A methionine on an exposed loop, right beside the lysine that carries biotin in this protein family, is the landmark of the site. The target is the biotin carboxyl carrier protein of acetyl-CoA carboxylase from a Candidatus Bathyarchaeota archaeon, possibly just one domain of it, and the binder is a nanobody. Every structure and binding verdict here comes from computation rather than experiment.

Target sequence: MVYTGVTSPTAAVPARTSRTAIEVVEGAVTAPMTGKIVSVKVKKGDEVKEGQVVCVLEAMKMENEITAPRSGRIKEIRVSEGTAVNEGEILLVIG

Starting nanobody: QVQLQESGGGLVQPGGSLRLSCAASGTTISRHNLGWYRQAPGKERELVASINSAGRTGYAESVEGRFTISRDNVKNTLYLQMNSLKPEDTAMYYCRDFYTYSWGQGTQVTVSS

The two are predicted to dock like this:
Amino acid sequence: MVYTGVTSPTAAVPARTSRTAIEVVEGAVTAPMTGKIVSVKVKKGDEVKEGQVVCVLEAMKMENEITAPRSGRIKEIRVSEGTAVNEGEILLVIG
Amino acid sequence: QVQLQESGGGLVQPGGSLRLSCAASGTTISRHNLGWYRQAPGKERELVASINSAGRTGYAESVEGRFTISRDNVKNTLYLQMNSLKPEDTAMYYCRDFYTYSWGQGTQVTVSS
């Protein structure tokens, strides 16, 4: 759901107009909060399991482990160490 | 199935306190990254407090010193203690589990005289 500054609790916030369509990619792992990537724990082609830490995001002065929501193979990585990310931004894709 | 259920919201006068609860079922939250978000009418949703897998906590500048996030592993419940409430804290409050990618349905907090 795209909001006029309101979103459902099931979506990362796009408080913006419909110009900004939320990119929907099957298997995407998205940033849960705005922050900076501290490390990326996987590379393209790696097999991962549900719950496996795939990267670490710094926000609110602490590190936050980002986990795979499902098992699969890493198809794409869109971030690297030091990358600043916004909430909802795709970090990597599991296929 | 993972479910998060918030409670504890309500109407309170400025300077008052509320404690929000987020009861989890279908998962054990003891080592999860978790957070509290809020969304005021016409505003973007914002993360106000977070607790990581190691139990370290972080806060948005607007609430630091007034809000305390905590986790009770026996009750499998996340809390937000909100003190010195201001009208600006009026919002729908949501808990989120960053490990399961789950959201609660929200609980309304209204701070008004």

Numbering runs sequentially along each chain, without an antibody scheme. At the outset, binder Asn33 and Asn52 hydrogen-bond to the backbone of a target strand, while Leu47 and Phe98 lie against the target's loops. Each candidate adds mutations to the working design, the best so far, and is compared with it.

Can Asn52→Gly with Tyr99→Gly be regarded as beneficial for engaging the target? No, the pair is predicted to be very detrimental, leaving no reliable pose. Asn52 in CDR2 rests on target Met62 and hydrogen-bonds to the Glu63 backbone, while Tyr99 in CDR3 covers target Gly51 and Thr67. Glycine removes both side chains and may loosen both loops, so the blame cannot be divided.

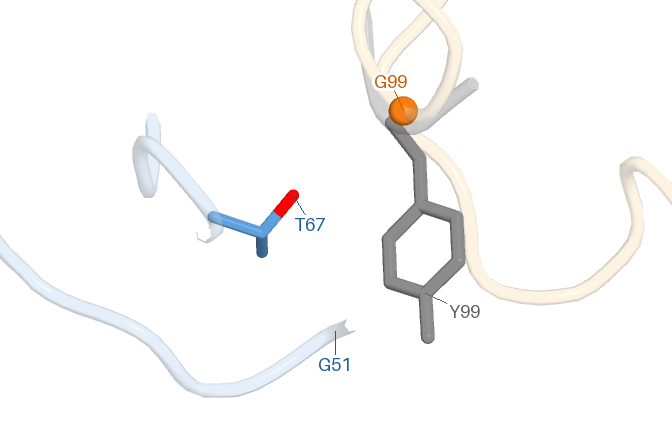
Tyr99→Gly near target Gly51 and Thr67, with the old side chain gray, the new residue orange and the target's residues blue. The close-ups each come from a single predicted structure, whose polar contacts are dashed; the text follows the consensus of the predictions, so the two can differ.

Assuming the Ser53→Arg candidate were built, would it beat the working design? Most likely yes, by prediction, and it becomes the working design. This CDR2 serine only grazes target Glu65, whereas the long, positive arginine forms a salt bridge with it and lies against Glu65 and Thr67. The pose also moves, and binder Tyr101 gains a hydrogen bond to the target's Thr30 backbone, so the benefit need not come from charge.

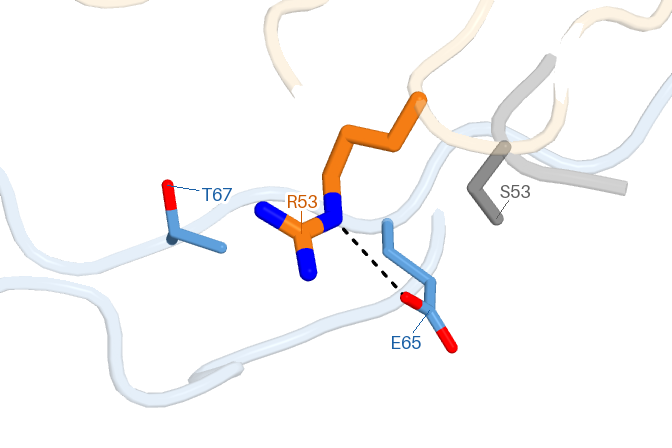
Ser53→Arg beside target Glu65 and Thr67.

Would Gly58→Met with Tyr101→Gln be preferred for engaging the target? No, the working design is predicted to bind far better, and the candidate finds no dependable placement. Gly58 in CDR2 skims target Met60 and Met62, where a long side chain may not fit. Glutamine also lacks the ring with which Tyr101, in CDR3, lies on target Pro69 while bonding to the Thr30 backbone. Either mutation could be responsible.

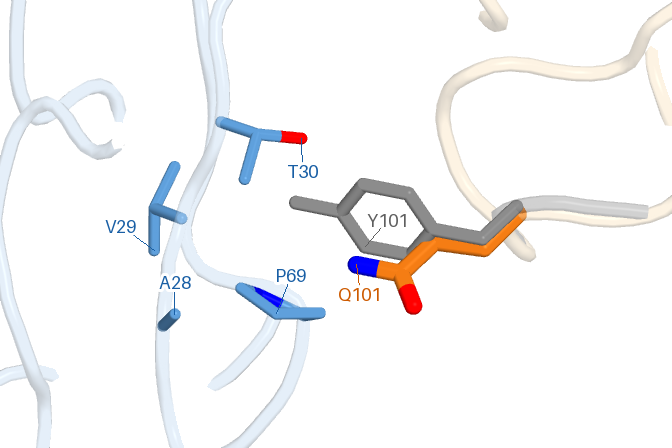
Tyr101→Gln overlaid on the earlier pose, with target Ala28, Val29, Thr30 and Pro69.

Hypothetically, would Tyr59→Phe make this binder worse or better? Neither, in the model, so it is not adopted. Both rings only brush target Met60 from CDR2, which suggests that the hydroxyl does little at the interface.

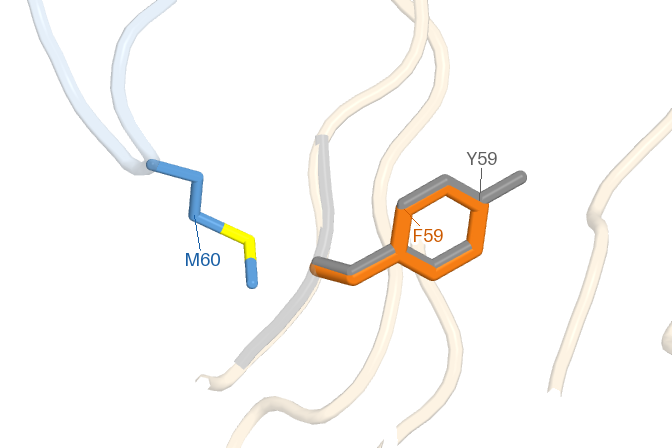
Tyr59→Phe near target Met60, with the old binder overlaid on the new pose.

Can Ser50→Asp be counted as beneficial? No, it is predicted to do great harm, and no convincing complex forms. Ser50 in CDR2 lightly touches target Met33, Met60, Met62 and Asn64. A carboxylate among those methionines would probably lose its water without finding a compensating charge.

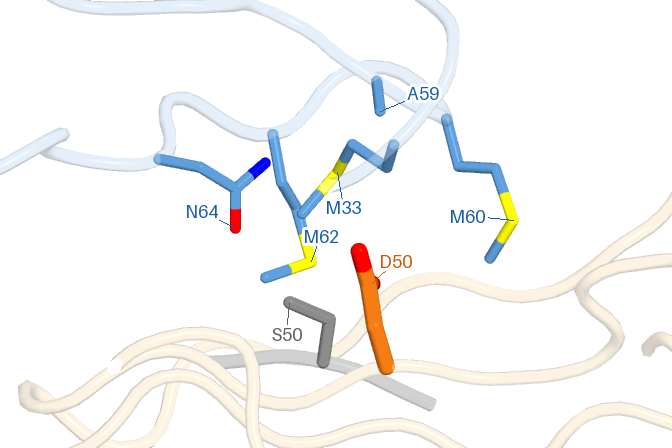
Ser50→Asp facing target Met33, Ala59, Met60, Met62 and Asn64.

If a candidate with Ser30→Glu, Ser50→Gly and Tyr59→Phe were built, would it beat the working design? The prediction says yes, and all three are carried forward. Position 30 in CDR1 has no lasting contact either way, Gly50 just grazes target Met60 and Met62, and Phe59 still brushes Met60. The binder resettles: Asn33 now packs against target Asn64 and Tyr101 against Pro32, while framework Tyr37 lets go of target Pro32 and Glu87. Extra room at position 50 may allow this, although that mutation is not isolated.

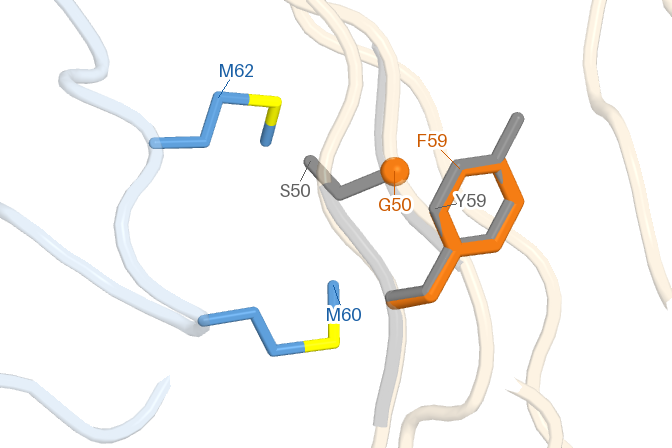
Ser50→Gly and Tyr59→Phe by target Met60 and Met62, with the old binder overlaid on the new pose.

Would the Phe59→Pro candidate be preferred? No, its predicted binding is far weaker. The faint contact with target Met60 remains, but the pose changes, and binder Asn33 loses its packing on target Asn64 while Tyr101 releases Thr30. Proline may distort the binder's strand, a cost that renewed contacts from Tyr37 do not offset.

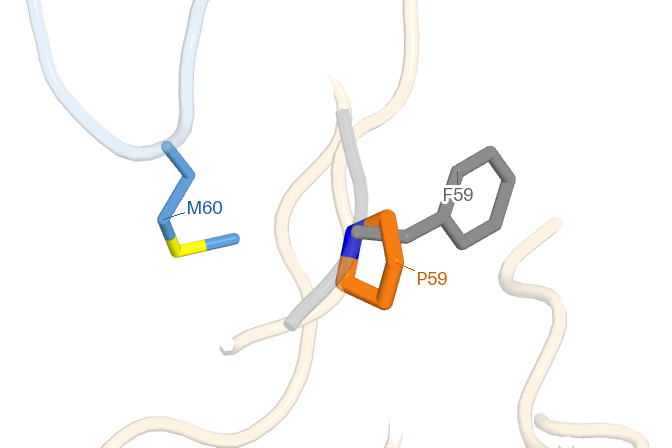
Phe59→Pro near target Met60.

Would Phe59→Tyr, Arg96→Tyr and Phe98→Asn together make the binder worse or better? Much worse, as modelled. In CDR3, Arg96 gives up a salt bridge with target Glu87 for ring packing on Pro32. Asn98 keeps Pro32 and bonds to the target's Glu65 backbone, but loses phenylalanine's hydrophobic contact with Met33. Binder Tyr101 also slips off target Thr30 and Pro32. Position 59 still only brushes Met60 and tolerated either ring earlier, so the CDR3 mutations are the likelier cause.

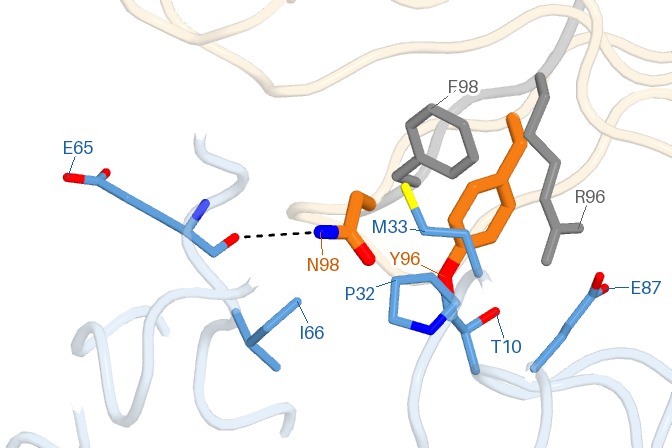
Phe98→Asn and Arg96→Tyr among target Thr10, Pro32, Met33, Glu65, Ile66 and Glu87.

Can Gly50→Asn, Tyr99→Val and Tyr101→Pro be regarded as helpful? No, together they are predicted to be severely detrimental, with no trustworthy pose. Asparagine brings polar bulk toward target Met60 and Met62, valine replaces the ring lying on target Thr67, and proline removes the tyrosine that holds target Thr30 and Pro32. Their effects cannot be separated.

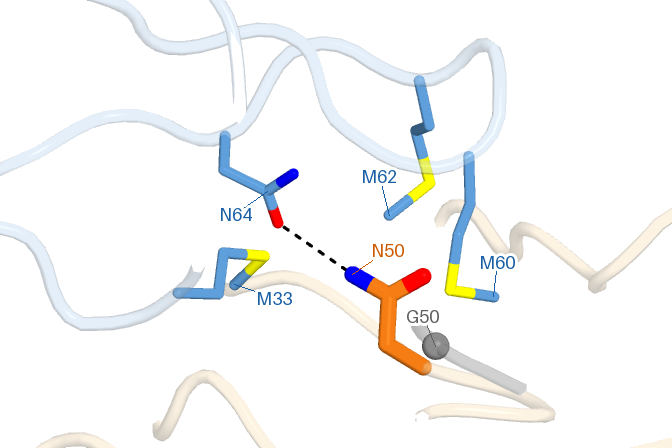
Gly50→Asn facing target Met33, Met60, Met62 and Asn64.

Assuming the Gly58→Asn candidate were made, would it outdo the working design? Probably not; it is expected to fall far short. Where glycine barely reaches the target, asparagine hydrogen-bonds to the Met60 backbone and presses on Met62. Yet the binder moves, and its Asn52 loses both target Met62 and the bond to the Glu63 backbone. The new contacts seem to displace more valuable ones.

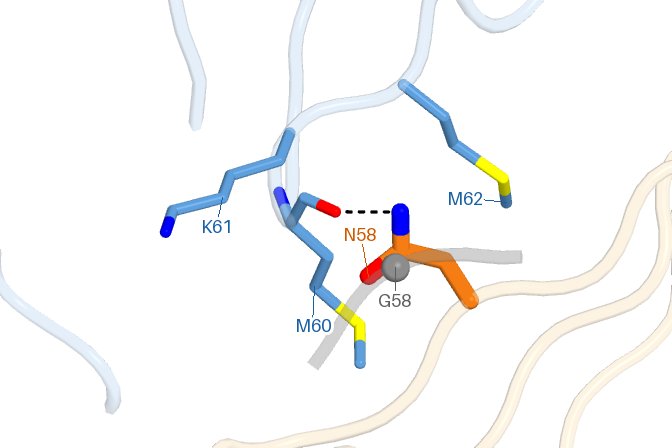
Gly58→Asn beside target Met60, Lys61 and Met62.

Would a candidate carrying Arg96→Thr, Phe98→Met and Tyr101→Leu be preferred? No, the model strongly favors the working design. Methionine preserves the packing on target Pro32 and Met33, but the short, neutral threonine loses the salt bridge to Glu87, and leucine keeps none of tyrosine's hold on Thr30 and Pro32. Those losses plausibly explain the drop.

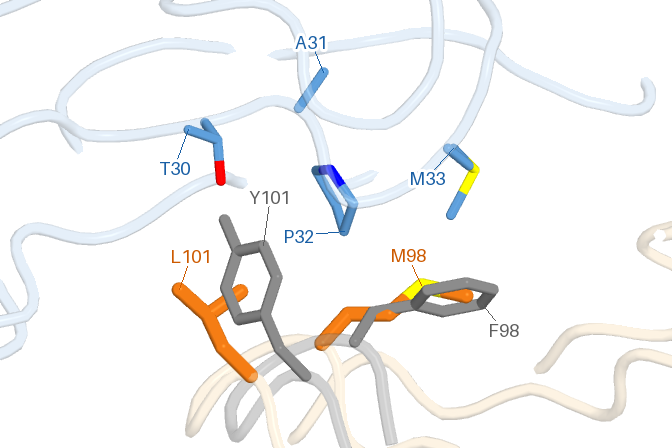
Phe98→Met and Tyr101→Leu near target Thr30, Ala31, Pro32 and Met33.

Hypothetically, would Gly58→Gln with Phe98→Tyr weaken or strengthen binding? The prediction is a large weakening. Gln58 now leans on target Met60, while Tyr98 keeps Met33 but leaves Pro32. In the altered pose, binder Asn33 and Asn52 lose their bonds to the backbone of target Glu65 and Glu63. This resembles the crowding seen with Asn58, though the added hydroxyl at 98 may contribute.

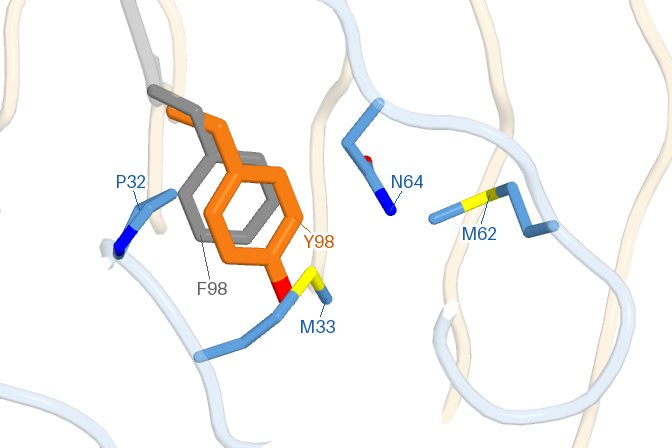
Phe98→Tyr among target Pro32, Met33, Met62 and Asn64.

Can Asn33→Gln be considered beneficial? No, it is computed to be highly detrimental. This CDR1 residue retains its packing on target Asn64 and its bond to the Glu65 backbone, and even adds packing on Glu65. However, the pose shifts and binder Tyr101 trades target Thr30 and Pro32 for the Thr67 backbone. One extra methylene apparently sets the wrong spacing for the rest of the interface.

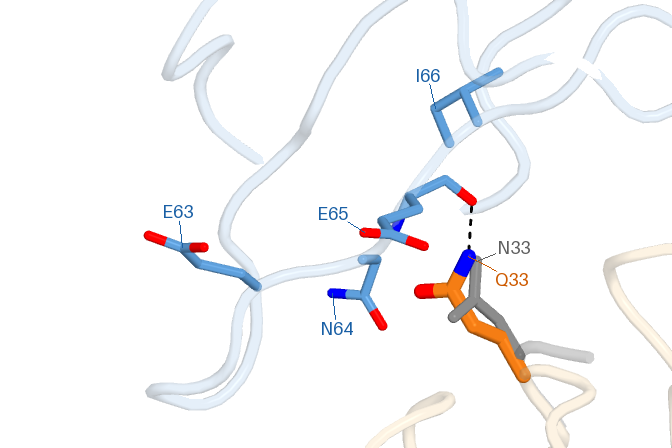
Asn33→Gln along target Glu63, Asn64, Glu65 and Ile66.

If Ile51→Trp, Asn52→Pro and Phe59→Leu were combined, would the candidate win? Probably not; its predicted binding is much poorer. These CDR2 mutations leave the slight contacts unchanged, 51 with target Met62 and 59 with Met60. Pro52 still rests on Met62 but cannot donate a hydrogen bond to the target's Glu63 backbone. That loss is a reasonable suspect, though binder Asn33 and Tyr101 also lose some packing.

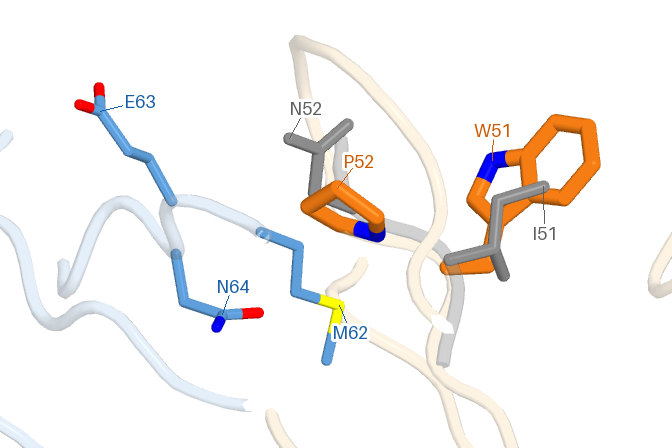
Asn52→Pro and Ile51→Trp beside target Met62, Glu63 and Asn64.

Would the Asn33→Arg candidate be preferred for engaging the target? No, it fares far worse in the prediction and has no settled pose. Asparagine fits against target Asn64 while bonding to the Glu65 backbone. Arginine, like glutamine, is probably too long for that gap, despite the acidic residues nearby.

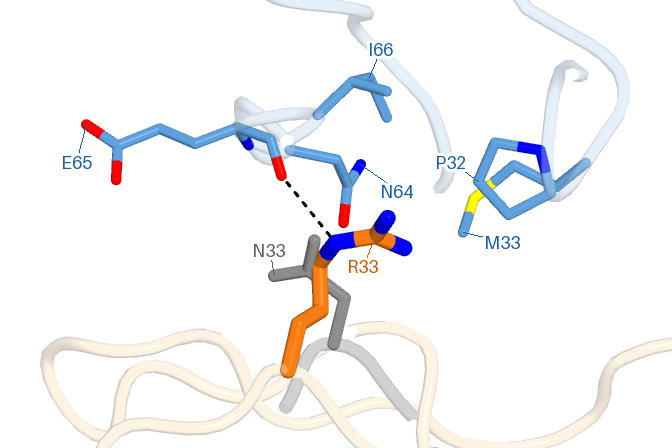
Asn33→Arg near target Pro32, Met33, Asn64, Glu65 and Ile66.

Would Arg53→Val make this binder worse or better? Better, according to the model, and it joins the working design. The salt bridge to target Glu65 disappears, valine makes no lasting contact, and the pose adjusts. The contacts do not explain the gain, but they show that this salt bridge is dispensable here.

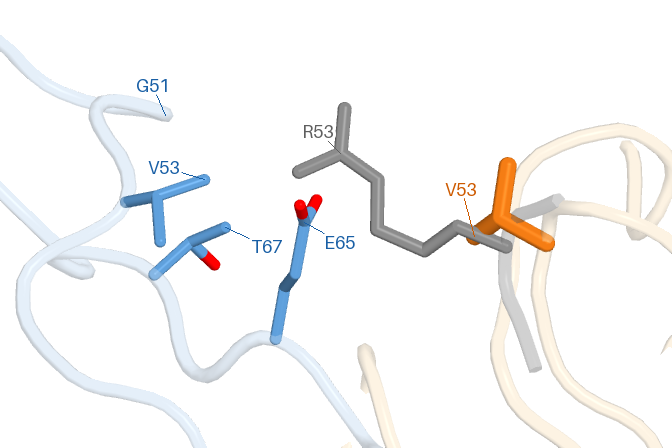
Binder Arg53→Val near the target's Gly51, Val53, Glu65 and Thr67.

Can Arg56→Val with Tyr99→Ser be regarded as beneficial? Yes, the pair is predicted to help, and both are kept. In CDR2, Arg56 grazes target Lys61 and Met62, and valine grazes only Met62. Ser99 gives up tyrosine's packing on target Thr67. Removing a positive charge near the lysine may help, but no contact is gained and neither mutation is tested alone.

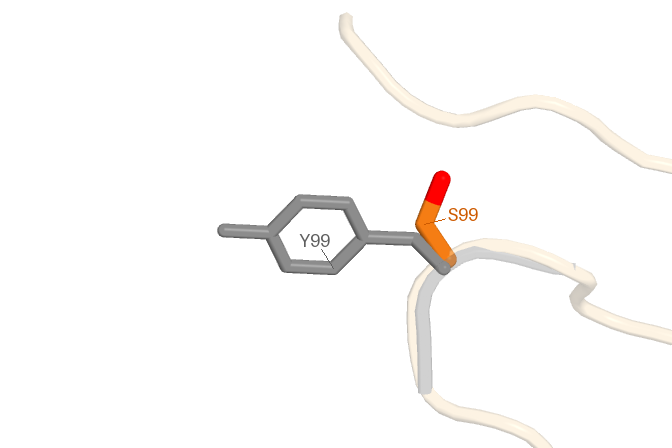
Tyr99→Ser with the old binder overlaid on the new pose and no target residue near enough to draw.

Assuming Gly50→Ile, Ile51→Arg and Phe98→Pro were built in, would the candidate beat the working design? Probably not; it is predicted to lag far behind, without a credible pose. Isoleucine may crowd target Met60 and Met62, arginine puts charge at a position that only skims Met62, and proline removes the ring covering target Pro32 and Met33. Any of these could matter.

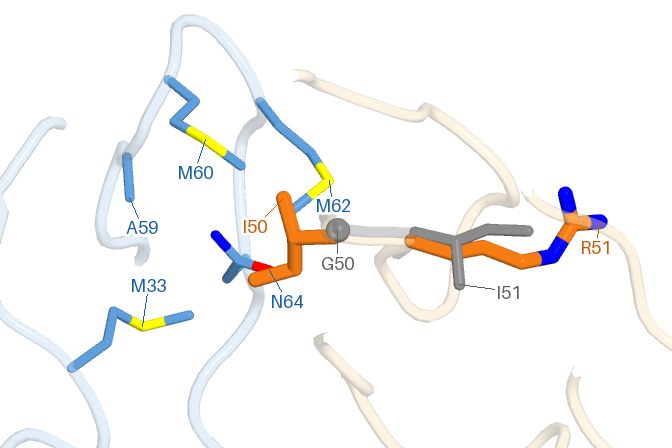
Gly50→Ile and Ile51→Arg overlaid on the earlier pose, with target Met33, Ala59, Met60, Met62 and Asn64.

Would the Ser99→Thr candidate be preferred? No; neither is predicted to bind better, so serine stays. Threonine's extra methyl brings only a glancing contact with target Thr67, apparently too little to matter.

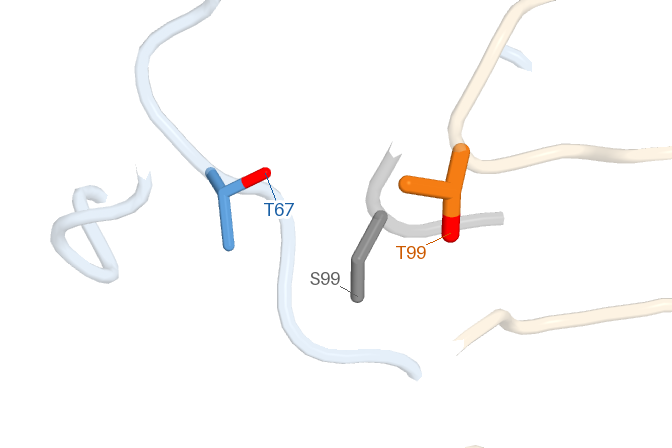
Ser99→Thr near target Thr67.

The best design overall carries Ser30→Glu, Ser50→Gly, Ser53→Val, Arg56→Val, Tyr59→Phe and Tyr99→Ser. It is predicted to bind far better than the start, with a confidently modelled interface.

Final nanobody: QVQLQESGGGLVQPGGSLRLSCAASGTTIERHNLGWYRQAPGKERELVAGINVAGVTGFAESVEGRFTISRDNVKNTLYLQMNSLKPEDTAMYYCRDFSTYSWGQGTQVTVSS

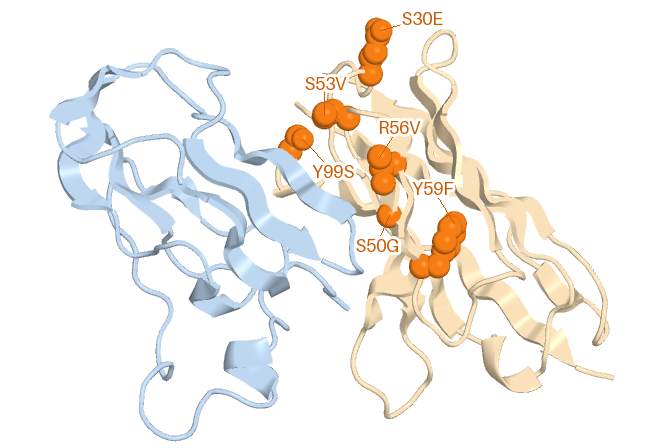
The whole final complex, target pale blue and binder pale orange, with side chains that differ from the start as orange spheres.

What does this target want from a binder? The predictions favor short amides along its exposed strand: binder Asn33 on target Asn64 and the Glu65 backbone, and Asn52 on Met62 and the Glu63 backbone. They favor hydrophobic cover for its loops, with binder Leu47 on target Met60 and Phe98 on Pro32 and Met33. Binder Arg96 pairs with target Glu87 and bonds to the Pro32 backbone, while Tyr101 bonds to the Thr30 backbone and packs against Thr30 and Pro32. The case for these CDR3 residues rests on combined mutations.

The predictions also favor glycine at binder positions 50 and 58, leaving room for the target's methionines, while 53, 56 and 99 do well with modest, uncharged side chains. They argue against a longer residue at 33, an acid at 50, bulk at 58 and proline at 59. A new contact looks worthwhile only if the binder keeps its hold on both the target's strand and its Thr30–Pro32 stretch.